The target is the colicin D immunity protein domain-containing protein from Rhodococcus.

Target sequence: MSAIGRAAEQALIFIPTIEAFVDGRNNADVFEKAYLRLVKRTPGILEREVSEIVNGLFGDVDAYVAEDRLRGDDDLDAGQLLTCATAALVKLRQLSRDG

Starting nanobody sequence: AVQLQASGGGFVQPGGSLRLSCAASGFTFSNYAMGWFRQAPGKEREFVSAIMKKDGFTYYADSVKGRFTISRDNSKNTVYLQMNSLRAEDTATYYCARLRLGFGGNPADLSTASVWGQGTQVTVSS

Backbone model:
């Protein structure tokens, strides 16, 4: 299987979890738990194009702090996390179609 | 003042082990992802490893996977790098860093390092 085909298959692993948040089916706290779990259980080495998107969104999730009084200047709120997740979803959908 | 103090470097033979420590002060350590980077003479500083603040998730450069282990102890405000099976090409000054993530910031990217420690020298030679 080509690197492009592997990237497309790998992108499909992450799309459902991100879609659920972007579509409003899961809130940010549910998404946080689901995404961290998904990344932990996904075996193998991701193709670079997928890895860059997945690791970037992982960093966004790590920066997300639900409670306003605990959130520092560099932390994300739920709306900012949604913006990040939406951008990641667009990129992953493109990769899944290019395969 | 925000400070990162790296220590534990030294001279070691190939195949040997060292454990680096990085003591943090001046900020809430548990609120930040932390990383290790290294710079050999004449080369660009490069990513070695990172540890997230949530779940203690870890990342490694391909060149160190299986040999190095990053860990943290929030009660001691300290991040560690256990280095096993050391090779001559691991010779470098090792720097710890506080990472600033969000808006697509990648833990492996130098640009996410917001505060640097002064570094500790690791020399691997026969």
């Amino acid at each position: 299987m080509s690197a492009i085909g592997r990237a497309a298959e790998q992108a499909l692993i992450f799309i459902p979890t991100i879609e659920a948040f972007v579509d409003g089916r899961n809130n940010a706290d549910v998404f946080e738990k689901a995404y961290l779990r998904l990344v932990k259980r996904t075996p193998g080495i991701l193709e670079r194009e997928v890895s860059e998107i997945v690791n970037g969104l992982f960093g966004d999730v790590d920066a997300y702090v639900a409670e306003d009084r605990l959130r520092g200047d560099d932390d994300l709120d739920a709306g900012q996390l949604l913006t990040c997740a939406t951008a990641a979803l667009v990129k992953l959908r493109q990769l899944s179609r290019d395969g | 003042a925000v400070q990162l103090q790296a220590s534990g470097g030294g001279f070691v033979q190939p195949g040997g082990s060292l454990r680096l420590s990085c003591a943090a002060s001046g900020f809430t350590f548990s609120n930040y992802a932390m990383g290790w980077f290294r710079q050999a003479p004449g080369k660009e500083r490069e990513f070695v490893s990172a540890i997230m603040k949530k779940d203690g998730f870890t990342y490694y450069a391909d060149s160190v996977k299986g040999r190095f282990t990053i860990s943290r102890d929030n009660s001691k405000n300290t991040v560690y790098l256990q280095m096993n099976s050391l090779r001559a090409e691991d010779t470098a000054t090792y720097y710890c860093a506080r990472l600033r993530l969000g808006f697509g910031g990648n833990p492996a990217d130098l640009s996410t390092a917001s505060v640097w420690g002064q570094g500790t020298q690791v020399t691997v030679s026969s």

All structures and outcomes here are computed predictions, not measurements of binding.

## D55E

The first mutant lengthens binder D55 (numbered sequentially along the chain), a CDR2 residue that forms a salt bridge with target K40. The prediction is essentially unchanged, so the starting design remains the template. Glutamate only grazes K40, which suggests that this salt bridge contributes little.

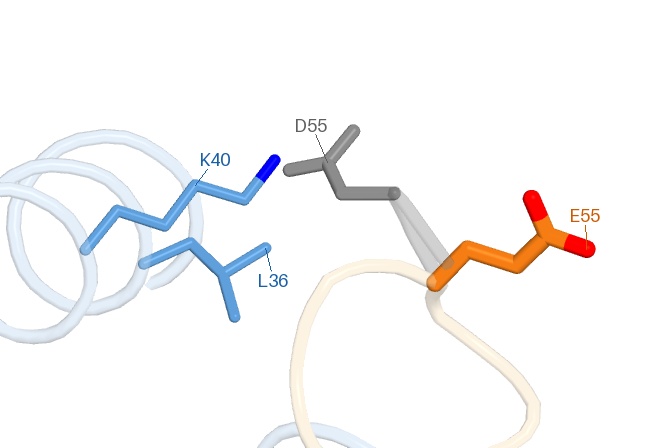
D55E beside target L36 and K40, with the old side chain in gray, the new one in orange and target residues in blue. These views use one predicted model apiece and draw its polar contacts as dashes; a bond that most other predictions lack is treated as absent in the text.

## M52H

Histidine replaces M52 of CDR2, which rests against target F58 and D62. The mutant ranks lower than the template and is dropped. The model cannot place it reliably on the target. A rigid, polar ring is probably a poor substitute for a flexible, nonpolar chain that can mold itself to F58.

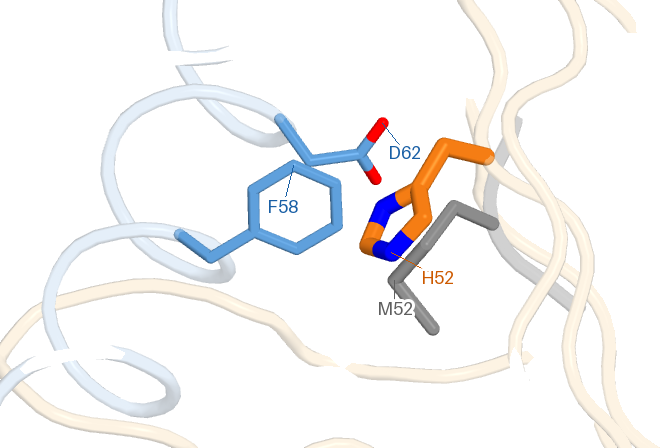
M52H with target F58 and D62.

## K54R

Binder K54, changed here to arginine, forms a salt bridge with target E32 and hydrogen bonds to the backbone of V61 and Y64. It also lies against E32 and D62, and its own backbone hydrogen bonds to D62. The replacement is computed to be unfavorable, and no dependable pose emerges. Since the charge is preserved, the likely problem is shape: a broad guanidinium group may not fit where lysine's compact amine does.

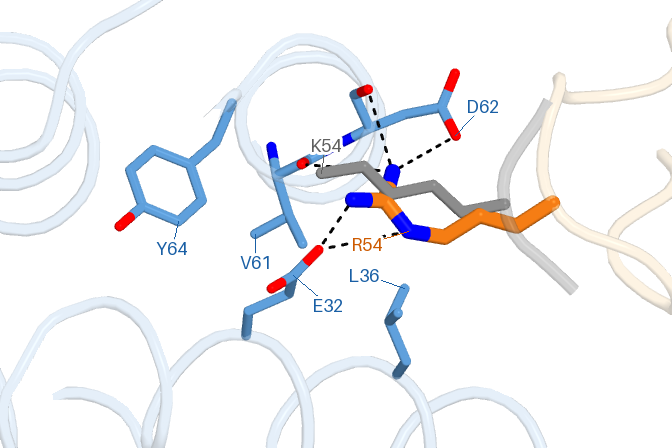
K54R among target E32, L36, V61, D62 and Y64.

## K54M

The same lysine, with its links to target E32, V61, D62 and Y64, now becomes methionine. This mutant is less likely to bind, by the model, and its placement is also uncertain. Methionine is similarly slender but lacks the charged, hydrogen-donating tip. Together, the two replacements suggest that the site needs both the shape and the charge of lysine, which stays.

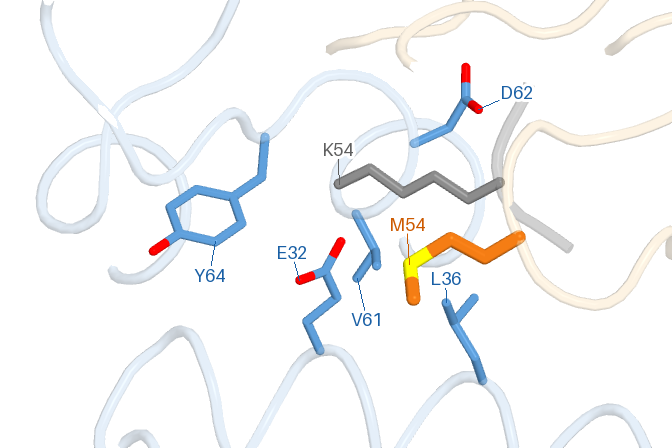
K54M among target E32, L36, V61, D62 and Y64.

## G105R

In CDR3, G105 skims target N55, G56, G59 and D60. Replacing it with arginine gives a predicted gain, and the mutant becomes the template.

R105 makes only glancing contact with G56, G59 and D60. Elsewhere, binder Y59 gains a hydrogen bond to target N55 and loses its packing against F58, binder F57 leaves target V39, and the binder's own D62 meets target I45. A positive charge may suit this acidic region of the target, although the arginine forms no salt bridge that would confirm this.

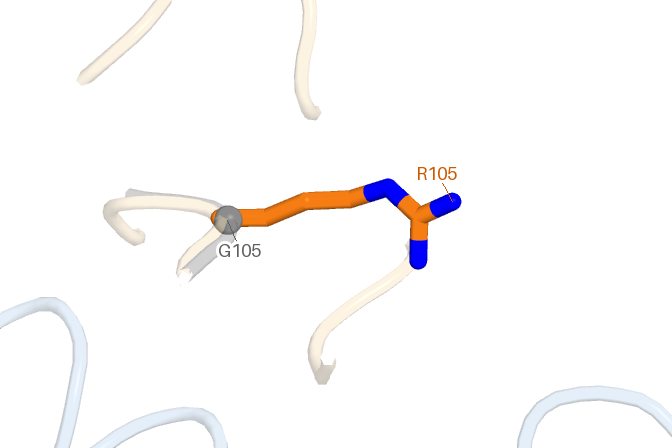
G105R, with no target residue near enough to be drawn.

## D109S

Serine replaces CDR3 residue D109, which has no consistent contact with the target. The mutant comes out ahead in the prediction, so the template now carries G105R and D109S.

S109 also stays clear of the target. The salt bridge from binder D55 to target K40 is regained, while binder F57, Y59 and D62 lose their respective interactions with target L36, N55 (the hydrogen bond) and I45. The benefit is presumably indirect: removing a negative charge could ease repulsion from the acidic target or change how the loop sits.

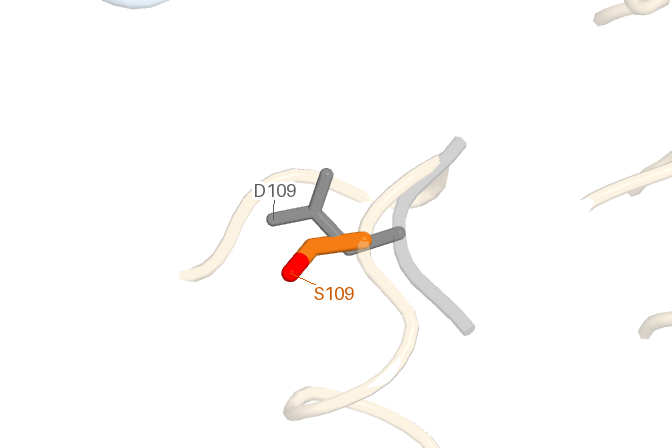
D109S, with no target residue within drawing distance.

## G102M

Binder G102 lies lightly against target G59, D60, A63 and L76, and this mutant gives it a methionine side chain. The result is a large predicted loss, and glycine stays.

M102 packs against target D74 and L76, and binder N106 gains a hydrogen bond to target E52. However, the flanking L101 and F103 lose their packing against target D62 and Q80, respectively. The side chain seems to make room for itself by displacing the loop, at a cost its new contacts do not repay.

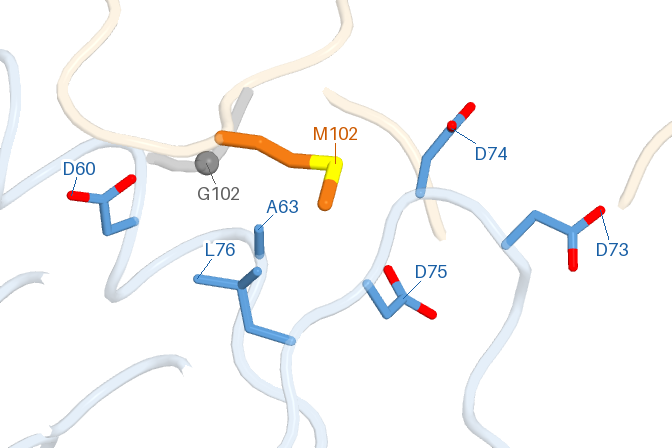
G102M with target D60, A63, D73, D74, D75 and L76.

## A33N

Asparagine replaces A33 of CDR1, which just reaches target D62. The mutant ranks far lower and is set aside, with no trustworthy pose to inspect. Target D62 is already surrounded by binder M52, K53, K54 and L101, so a larger residue may crowd that cluster.

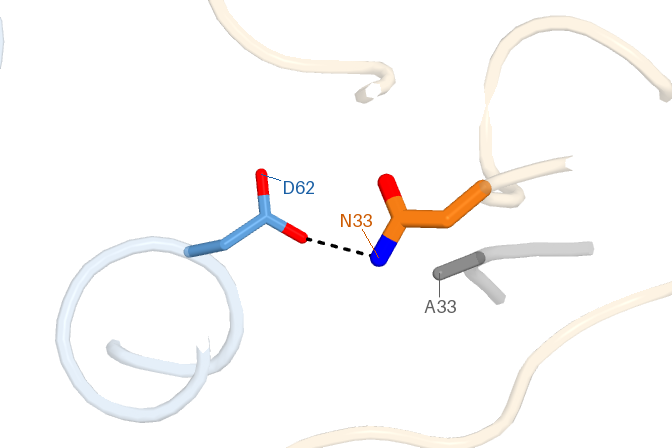
A33N next to target D62.

## F57W

Binder F57 lies against target V39, K40 and F58 in the template's model, and here it becomes tryptophan. The two designs rank about level, and phenylalanine is retained. W57 keeps K40 and F58 but not V39. Binder Y59 gains a hydrogen bond to target N55, while binder D55 loses its salt bridge to K40. This patch appears to accept either aromatic ring without rewarding extra size.

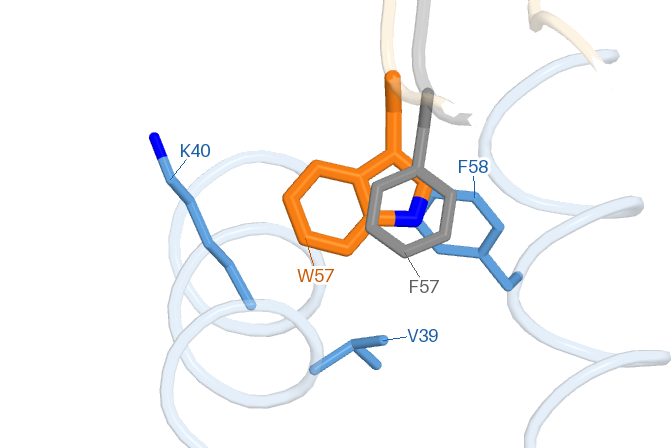
F57W with target V39, K40 and F58.

## Y59T

Threonine takes the place of binder Y59, which leans on target N55. The mutant comes out behind in the prediction and is not kept. T59 does hydrogen bond to N55, but that bond apparently cannot make up for the broad packing surface of the ring.

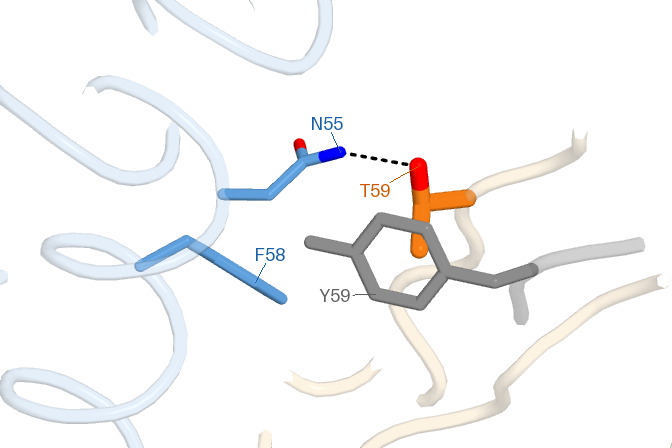
Y59T with target N55 and F58.

## L101K

L101 in CDR3 sits against target G59 and D62. Its replacement with lysine is computed to be strongly unfavorable, leaving the template as it is.

K101 reaches instead to target A63 and D74 and forms a salt bridge with D75, while binder N106 gains a hydrogen bond to target E52. Binder R100 loses its salt bridge with D74, and F103 its packing against target Q80. The lysine probably draws the loop toward the acidic patch and vacates the surface that leucine covers.

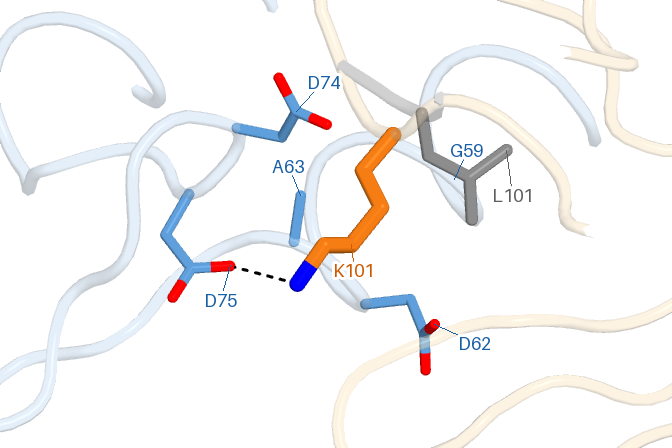
L101K among target G59, D62, A63, D74 and D75.

## A108M

Methionine replaces A108, a CDR3 residue with no lasting target contact. By the model, this mutant is more likely to bind, and A108M joins G105R and D109S in the template. M108 only brushes target N55 and no other contact changes, so the contacts do not explain the gain. A larger nonpolar side chain might help support the loop.

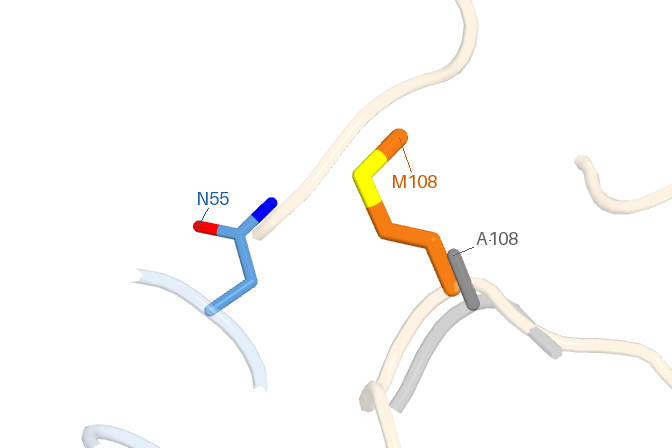
A108M near target N55.

## T112S

Binder T112, further along CDR3 and without a stable target contact, is trimmed to serine. The replacement is computed to be neutral and is not carried forward. S112 likewise stays off the target, and although binder L101 loses its packing against target D62, the threonine methyl group seems to matter little.

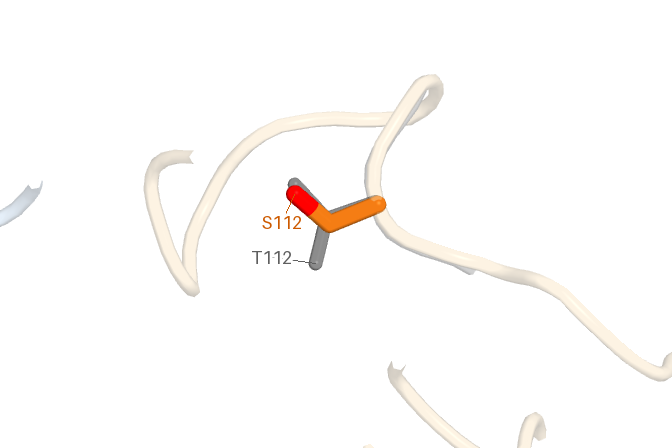
T112S, with no target residue close enough to show.

## G102Y

Tyrosine is placed at binder G102, which is in faint contact with target G59, D60, A63 and L76. The mutant falls far behind in the prediction and is discarded. The model finds no convincing way to dock it. As with methionine, the likely explanation is that this position has no room for bulk, or needs a backbone shape that glycine adopts most easily.

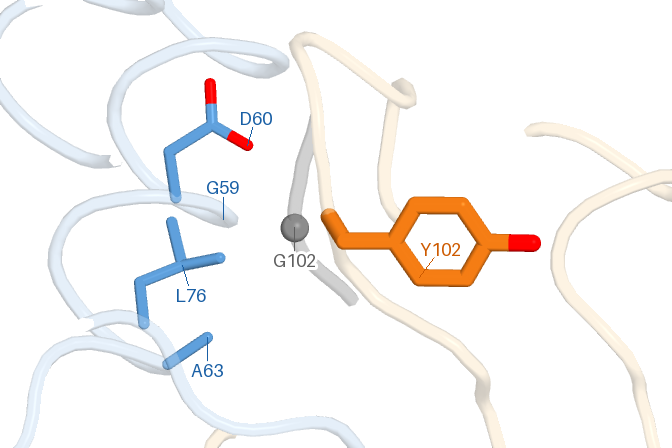
G102Y with target G59, D60, A63 and L76.

## M108L

Binder M108, at the fringe of target N55, becomes leucine. There is neither a predicted gain nor a loss, so methionine stays. L108 has the same marginal contact with N55. Position 108 seems to favor a nonpolar side chain larger than alanine, with little preference between these two shapes.

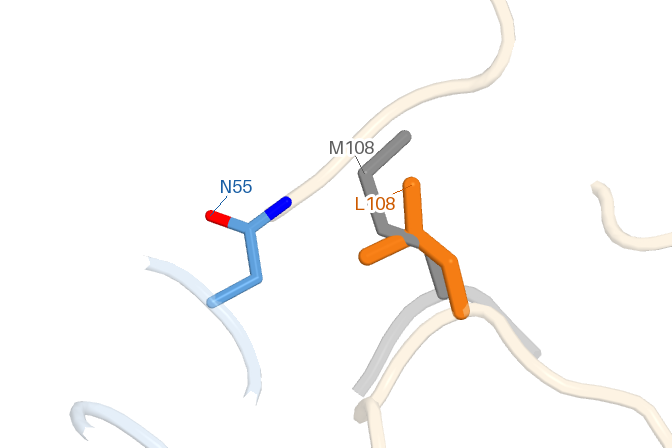
M108L near target N55.

## L101F

This mutant puts phenylalanine at binder L101, where leucine covers target G59 and D62. It is much less likely to bind, by the model, and leucine is kept.

F101 touches the same residues, but the hydrogen bonds from binder Y32 to target D74 and from the K53 backbone to target D62 disappear. The ring may wedge the neighboring loops away. Taken with L101K, this suggests that the position needs leucine's size as well as its nonpolar character.

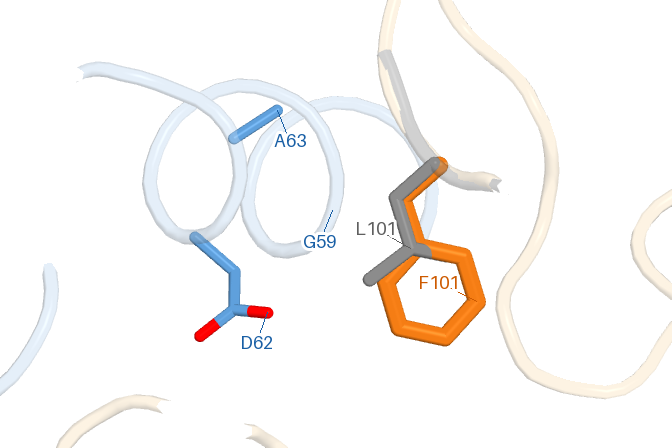
L101F with target G59, D62 and A63.

## A33L

Leucine replaces binder A33, whose contact with target D62 is minimal. The predicted loss is large, no reliable pose is found, and alanine remains. Polar asparagine and nonpolar leucine fare alike here, which points to size as the probable cause.

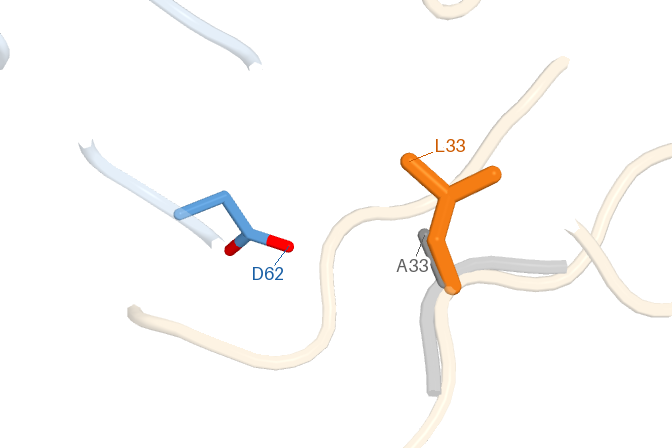
A33L next to target D62.

## R100Y

Binder R100, which packs against target D74 and forms a salt bridge with it, becomes tyrosine. The mutant comes out about even in the prediction, and the template is unchanged. Y100 keeps the packing without the salt bridge, and binder D55 gains packing against target K40. Covering D74 may matter more here than pairing with its charge.

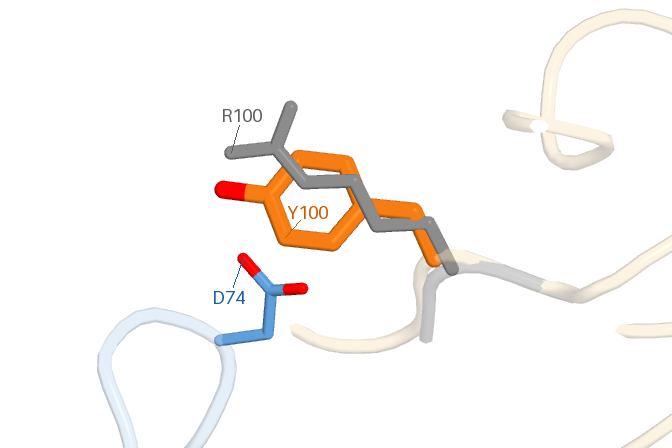
R100Y beside target D74.

## The resulting design

The best design carries G105R, D109S and A108M. It ranks far higher than the starting nanobody, and its interface is predicted with confidence.

Final sequence: AVQLQASGGGFVQPGGSLRLSCAASGFTFSNYAMGWFRQAPGKEREFVSAIMKKDGFTYYADSVKGRFTISRDNSKNTVYLQMNSLRAEDTATYYCARLRLGFGRNPMSLSTASVWGQGTQVTVSS

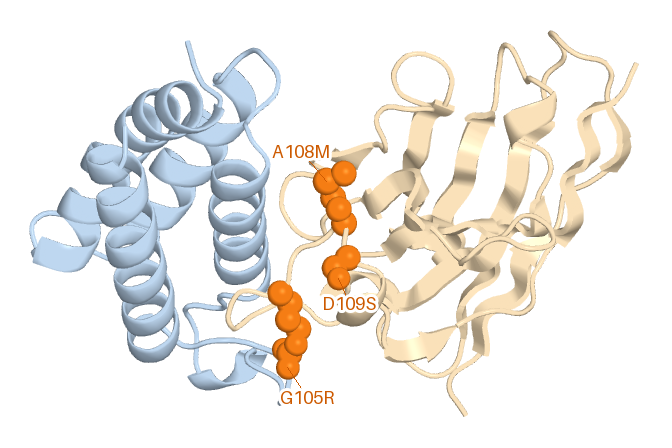
The whole final complex, with the target in pale blue, the binder in pale orange and the side chains of R105, M108 and S109 as orange spheres.

## What the predictions favor

The modelled interface centers on target D62 and the helical surface around it. In binder CDR2, M52 packs against target F58 and D62, the backbones of K53 and K54 hydrogen bond to D62, and these lysines pair with target D75 and E32, respectively. The predictions favor methionine at 52, lysine at 54, and aromatic rings at 57 and 59 over target K40, N55 and F58.

In CDR3, L101 covers target G59 and D62, the backbones of F103 and G104 hydrogen bond to target D60, and F103 rests on target L76 and Q80. Binder R100 and CDR1 residue Y32 engage target D74. Leucine at 101, glycine at 102 and alanine at 33 are strongly preferred to the alternatives tried. Binder Y32, K53, F103 and G104 are never varied, so their importance is inferred from contacts alone. Positions 55, 57, 100 and 112 each tolerate the replacement tested.

The predicted gains all come from the CDR3 margin, where direct contact is slight or absent: arginine at 105, a sizable nonpolar residue at 108, and neutral serine in place of the acid at 109. The predictions therefore favor preserving the core and adjusting its edge. They argue against adding bulk at 33, 101 or 102, altering the lysine at 54, or trading established packing for a new salt bridge or hydrogen bond.